# A minibinder against a Rap1a immunity protein domain

The starting design is a helical minibinder of 65 residues. It lies against a Rap1a immunity protein domain-containing protein from Kiloniella, of which the sequence here may be a single domain. All structures and effects on binding are a model's estimates, presumably reasonable ones, and none has been measured.

Target: MIKKFVIIVTFMLLGTSYSSAFPTQGDLIYDTCKSGKQVAERVYLKDELLTMPGNFLAAKKGIYCAGYIMAAEDDLREKGIICLPPHSSKASINAVIDYFEKHPELQKENARVAVDAAIKAKFPCP

Starting design: QNLEEMDNASGIEVFMISEMAEEKIKKDPKKRKELSKLIIKMYEESKTEKDLIELGKELVEKFIL

A model of the two together, with the target as the first chain:
Amino acid sequence: MIKKFVIIVTFMLLGTSYSSAFPTQGDLIYDTCKSGKQVAERVYLKDELLTMPGNFLAAKKGIYCAGYIMAAEDDLREKGIICLPPHSSKASINAVIDYFEKHPELQKENARVAVDAAIKAKFPCP
Amino acid sequence: QNLEEMDNASGIEVFMISEMAEEKIKKDPKKRKELSKLIIKMYEESKTEKDLIELGKELVEKFIL
Repeated sequence: MIKKFVIIVTFMLLGTSYSSAFPTQGDLIYDTCKSGKQVAERVYLKDELLTMPGNFLAAKKGIYCAGYIMAAEDDLREKGIICLPPHSSKASINAVIDYFEKHPELQKENARVAVDAAIKAKFPCP
Repeated sequence: QNLEEMDNASGIEVFMISEMAEEKIKKDPKKRKELSKLIIKMYEESKTEKDLIELGKELVEKFIL
């Protein structure tokens, strides 16, 4: 899906700021996390899930969203910005989706800026 | 869950296994970091559902078993 995008990003590799968490826009994270939520909801229909191989892209997006949110959550926790003990990322994923729906302008922002705002809004320290 | 079951898995089941892995290791900061790296690798390197399933075996091996 983003192979052409990766090739274009080759110029950015010259800057040596290359990382696996390379900044994406908020719309990409929003789409990714929505896809993961849709997959989770469809798992309730167990037999349908097992027989629908066309769900590959949705599964990839859901897996990526979980990893991205987990890393963001851990960073915020380590910095003392949120007060939430380590847990599955599901609550943070839901918080991100909800926040983007209330603040659609965040879809044009750097993904970590938008995600951090969403998680901080949901799980502030007392 | 064992590696033999992964041969018959779908991409959706790999997603569910990734959630199981996260829940199992949720209190271990080192393993959480290792899991997030594997998940990014799974996203970037899987071009087919088979690729995703093969990478998912690493999830089971490292975080479930």

The binder's second helix sets I12, F15 and M16 against a hydrophobic patch that includes target V39, V43 and A59. Its third helix runs along the target helix bearing K60, I63, G67 and M70, and its fourth reaches target F56. Toward one end, the contacts turn polar: binder E19 pairs with target K90, binder E22 hydrogen-bonds to target S89, and binder R32 meets target E73 and D74.

Each variant is made from the current lead, the best design so far, and compared with it.

## The edges of the interface

What happens when E22V puts a small, branched side chain beside target S89?

Prediction: The edit is deleterious. Binder E22 rests against target M70, S88 and S89, and hydrogen-bonds to both the side chain and backbone of S89. Valine's side chain cannot make these bonds, a plausible cause, although the variant's placement is too uncertain to read new contacts from.

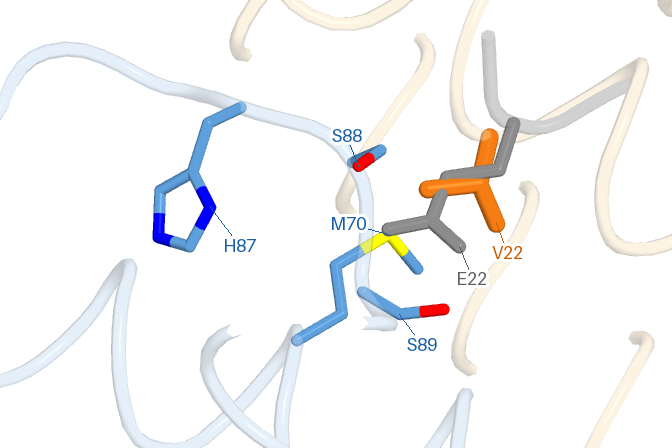
E22V beside target M70, H87, S88 and S89, with the old side chain gray, the new one orange and the target's residues blue. These views use one predicted model apiece and draw its polar contacts as dashes; a bond that most other predictions lack is treated as absent in the text.

How does the binder's fourth helix respond to L52A?

Prediction: The edit is neutral, and the starting design remains the current lead. Leucine touches target F56 and I63, while alanine reaches only F56. Binder V14 and S18 now meet target I63, which may offset this loss and a few others nearby.

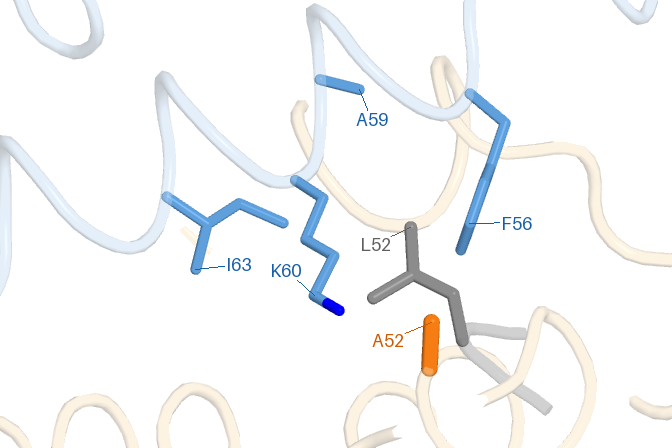
L52A with target F56, A59, K60 and I63.

What does a charge reversal, E44K, do on the binder's third helix?

Prediction: Computed binding goes up, and this variant becomes the current lead. Neither glutamate nor lysine holds a steady contact with the target. Elsewhere, binder S36 gains target M70 and binder I40 gains target G67, while binder I12 and S46 lose touch with target L49 and F56, respectively. The helix may settle differently, but the contacts offer no clear explanation.

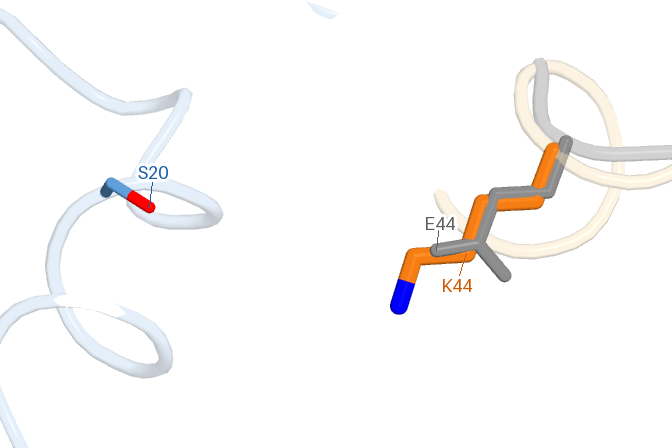
E44K with target S20.

## The hydrophobic face

What follows when F15Y adds a hydroxyl to the binder's ring?

Prediction: The edit diminishes binding. Phenylalanine nestles among target G36, V39, A40, A59, G62 and I63, where the glycines and alanines leave room for a ring. Tyrosine gains a hydrogen bond to the backbone of G36 but loses V39 and A40. The bond apparently does not repay the lost nonpolar contact.

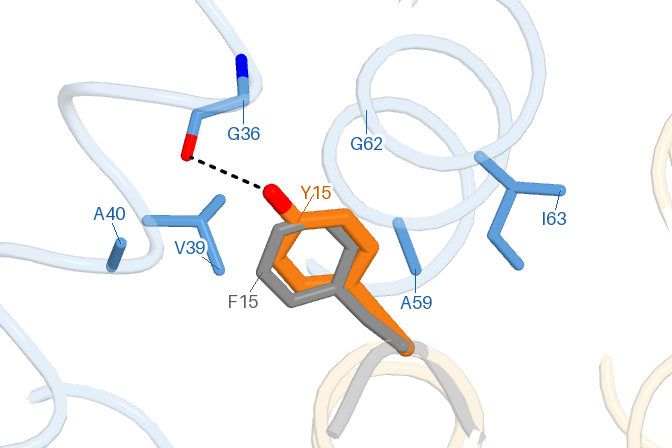
F15Y among target G36, V39, A40, A59, G62 and I63.

One residue along, what is the effect of M16D?

Prediction: The edit is strongly deleterious, and no reliable arrangement of the complex emerges. Binder M16 lies against target V43. Aspartate is shorter and charged, so it probably gives up that contact and is costly to strip of water beside a hydrophobic surface.

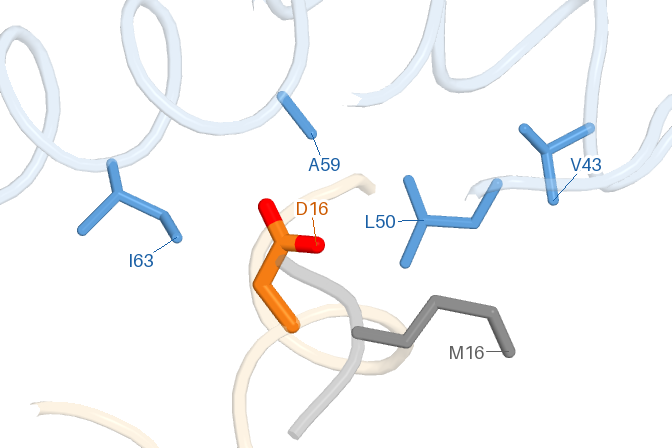
M16D near target V43, L50, A59 and I63.

What comes of enlarging a binder serine with S36L?

Prediction: Computed binding is about unchanged, so the edit is not kept. Serine touches target G67 and M70, and leucine adds A71. Among other shifts, binder R32 loses its salt bridge to target E73 and its hydrogen bond to the backbone of target H87. The gains and losses may cancel.

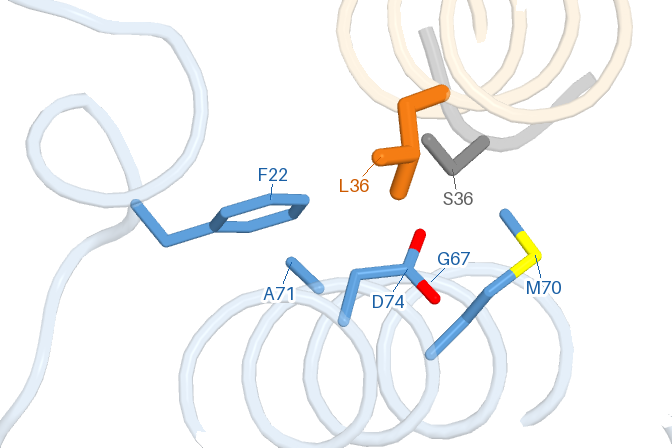
S36L with target F22, G67, M70, A71 and D74.

How does L52F, an aromatic ring on the fourth helix, compare?

Prediction: The edit boosts binding and joins E44K in the current lead. Phenylalanine keeps leucine's contacts with target F56 and I63 and extends to A59 and K60. Binder S18 also gains target I63, while binder F15 loses it. The broad ring probably covers this surface, including the nonpolar stem of K60, more fully than leucine does.

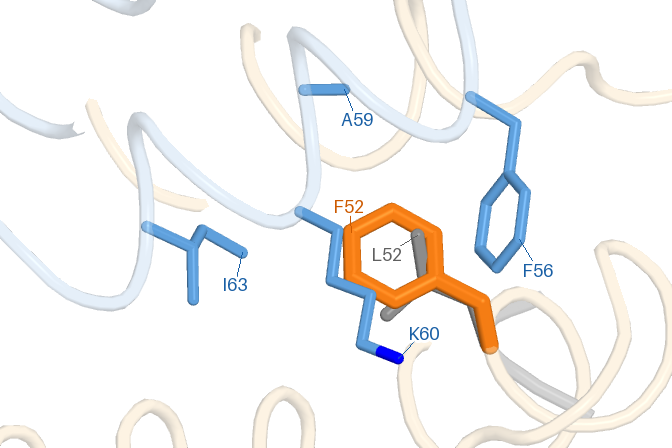
L52F against target F56, A59, K60 and I63.

## The polar end and other margins

Back beside target S89, what does E22P do?

Prediction: Computed binding goes down sharply, and the binder's position becomes uncertain. Proline cannot supply glutamate's hydrogen bonds to target S89. It also lacks the backbone NH that a helix relies on, so it may distort the binder's second helix as well.

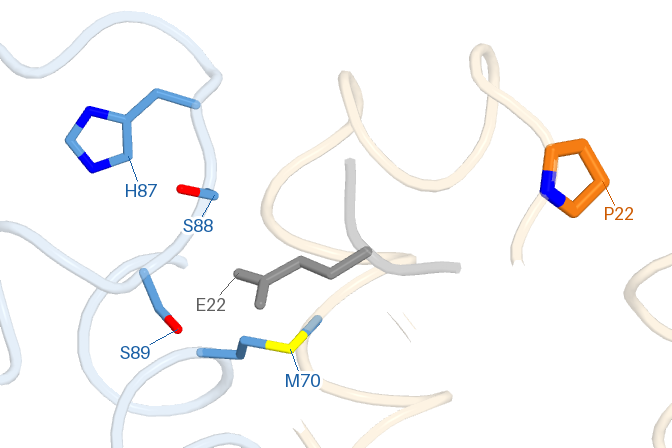
E22P, laid onto the earlier design's pose, with target M70, H87, S88 and S89.

What difference does a single carbon make in I12V?

Prediction: The edit is beneficial and is carried forward with E44K and L52F. Valine touches target V39, L50 and N55, just as isoleucine does in the design it replaces. Binder F15 regains target I63, and binder F52 loses target A59. The smaller side chain may let the helix sit more comfortably, though the contacts do not establish why.

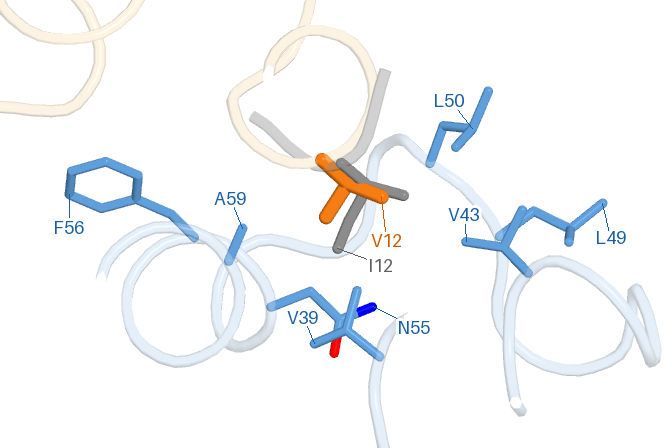
I12V with target V39, V43, L49, L50, N55, F56 and A59.

How does E22L fare, with a side chain near glutamate's size but nonpolar?

Prediction: The edit greatly diminishes binding. Leucine keeps target M70 but loses S88 and S89, hydrogen bonds included. Binder I39, I40 and Y43 also lose target A66, Y64 and K61, respectively. Valine, proline and leucine all lack a side-chain hydrogen-bond acceptor, which suggests that the bonds to S89 help hold the binder in place.

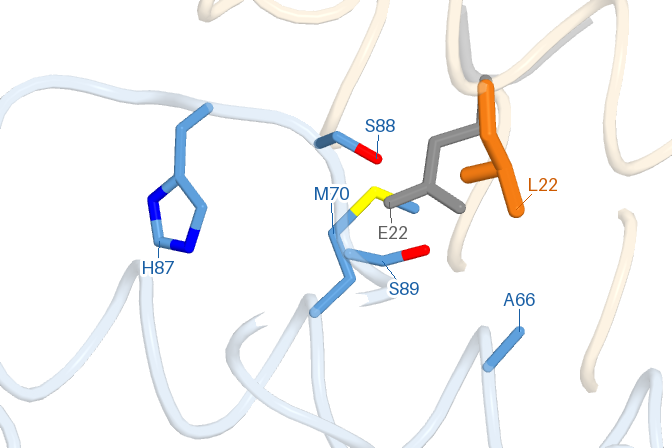
E22L with target A66, M70, H87, S88 and S89.

What happens when R32W trades a positive charge for a large ring?

Prediction: The edit is strongly deleterious, leaving the complex without a dependable geometry. Binder R32 lies against target M70 and forms salt bridges with target E73 and D74, despite the like charge of target R77 nearby. Tryptophan cannot pair with those acids in the same way, and its rigid bulk may also fit poorly.

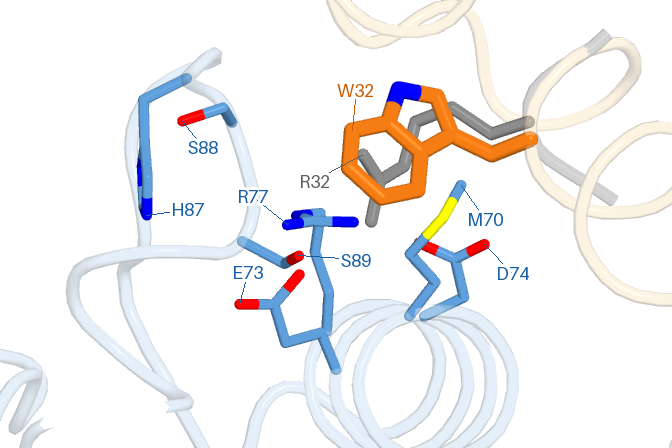
R32W, laid onto the earlier design's pose, with target M70, E73, D74, R77, H87, S88 and S89.

What does Y43E do, placing an acid near target lysines?

Prediction: Computed binding falls steeply. Binder Y43 rests against target K60, K61 and Y64. Glutamate might seem a natural partner for the lysines, but the variant finds no convincing placement. This site probably needs a broad ring against the lysine stems and the target's tyrosine more than it needs an opposite charge.

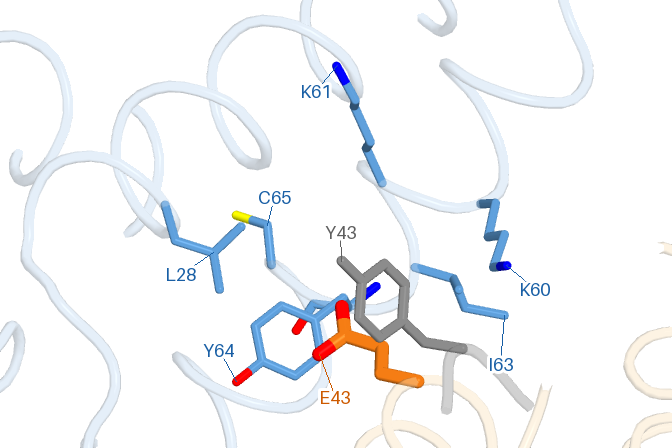
Y43E, laid onto the earlier design's pose, with target L28, K60, K61, I63, Y64 and C65.

## Around target I63

How does the pocket beside target G62 receive F15H?

Prediction: The edit is deleterious. Histidine, smaller and more polar than phenylalanine, retains target A59, G62 and I63 but loses G36, V39 and A40. Tyrosine also loses V39 and A40, so both results point to a pocket that prefers a wholly nonpolar ring.

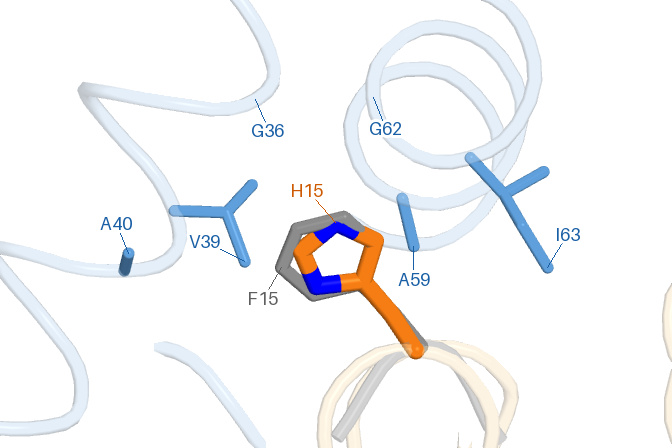
F15H among target G36, V39, A40, A59, G62 and I63.

What happens if F52L restores the original residue in the current lead?

Prediction: Computed binding goes down by a large margin. Leucine keeps target F56 and I63 but gives up K60, and binder S18 and M42 both lose target I63. This agrees with the predicted gain from L52F. Since alanine and leucine perform alike in the starting design, the benefit seems to come with the ring's wider reach.

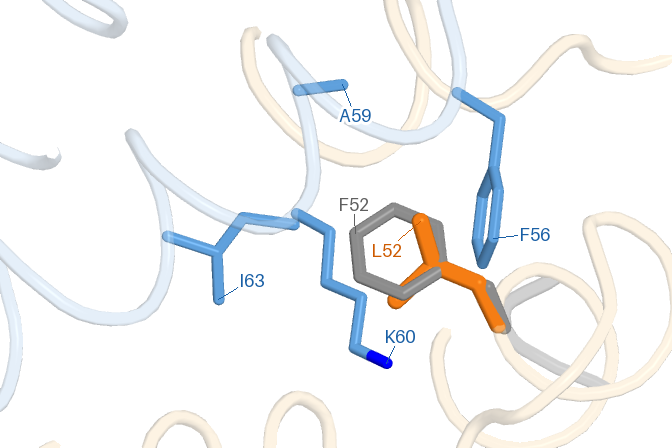
F52L against target F56, A59, K60 and I63.

What does I39K do, bringing a charged side chain to the middle of the interface?

Prediction: The edit greatly boosts binding, and the variant becomes the current lead. Isoleucine touches target I63, A66 and G67. Lysine keeps these and reaches M70 too, while binder F15 loses target A40. No salt bridge appears. Lysine's long, flexible carbon chain may follow the target helix better than branched isoleucine, though the added contact hardly explains so large a change.

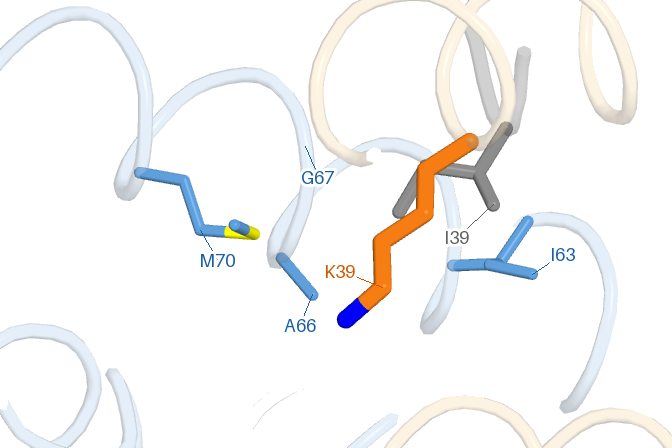
I39K along target I63, A66, G67 and M70.

What does a hydroxyl contribute on the fourth helix, in F52Y?

Prediction: The edit is neutral, so F52 stays. Tyrosine preserves the ring's contacts with target F56, K60 and I63 and adds a hydrogen bond to the backbone of target A59. Binder S36, meanwhile, exchanges its hydrogen bond to the backbone of target G67 for a simple contact. The shared ring appears to be what matters.

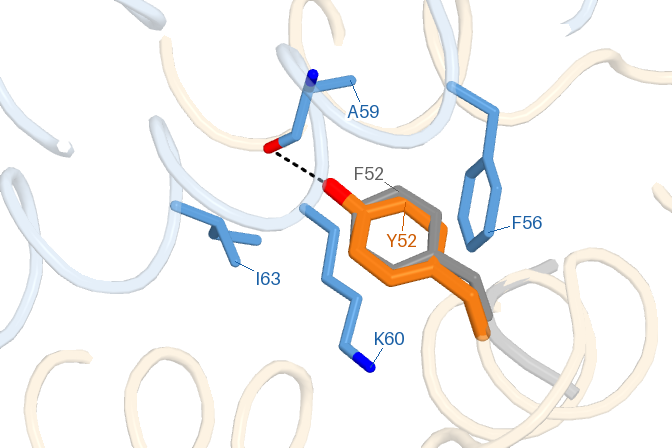
F52Y against target F56, A59, K60 and I63.

## What this target wants

The best design carries I12V, I39K, E44K and L52F. It is predicted to bind far better than the starting design, and its interface is modelled with confidence.

Final design: QNLEEMDNASGVEVFMISEMAEEKIKKDPKKRKELSKLKIKMYKESKTEKDFIELGKELVEKFIL

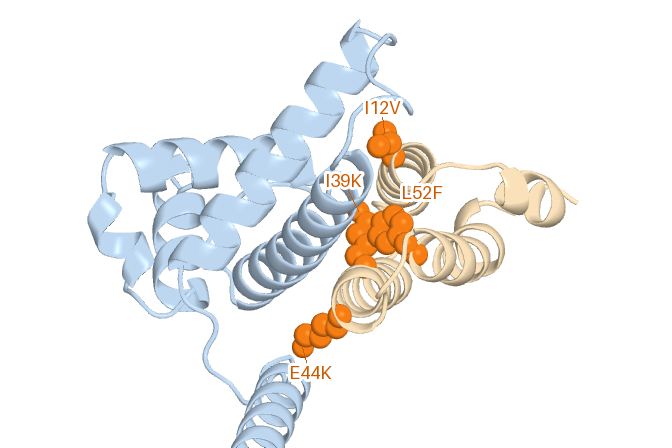
The whole final complex, with the target pale blue, the binder pale orange and the side chains that differ from the start as orange spheres.

On the hydrophobic face, the predictions favor phenylalanine at binder position 15, in the pocket beside target G36 and G62, and methionine at 16, against target V43. They favor aromatic rings at binder positions 43 and 52, both contacting target K60, with phenylalanine or tyrosine serving at 52. Lysine is preferred to isoleucine at binder position 39, where it stretches from target I63 to M70. Valine at binder position 12 and lysine at 44 are also favored, for less evident reasons.

At the polar end, the predictions favor keeping binder E22 for its hydrogen bonds to target S89, and binder R32 for its salt bridges to target E73 and D74. They argue against nonpolar replacements at either position, acids at binder positions 16 and 43, more polar rings at 15, and a return to leucine at 52. An added hydrogen bond alone is not enough, since neither tyrosine edit that makes one improves computed binding.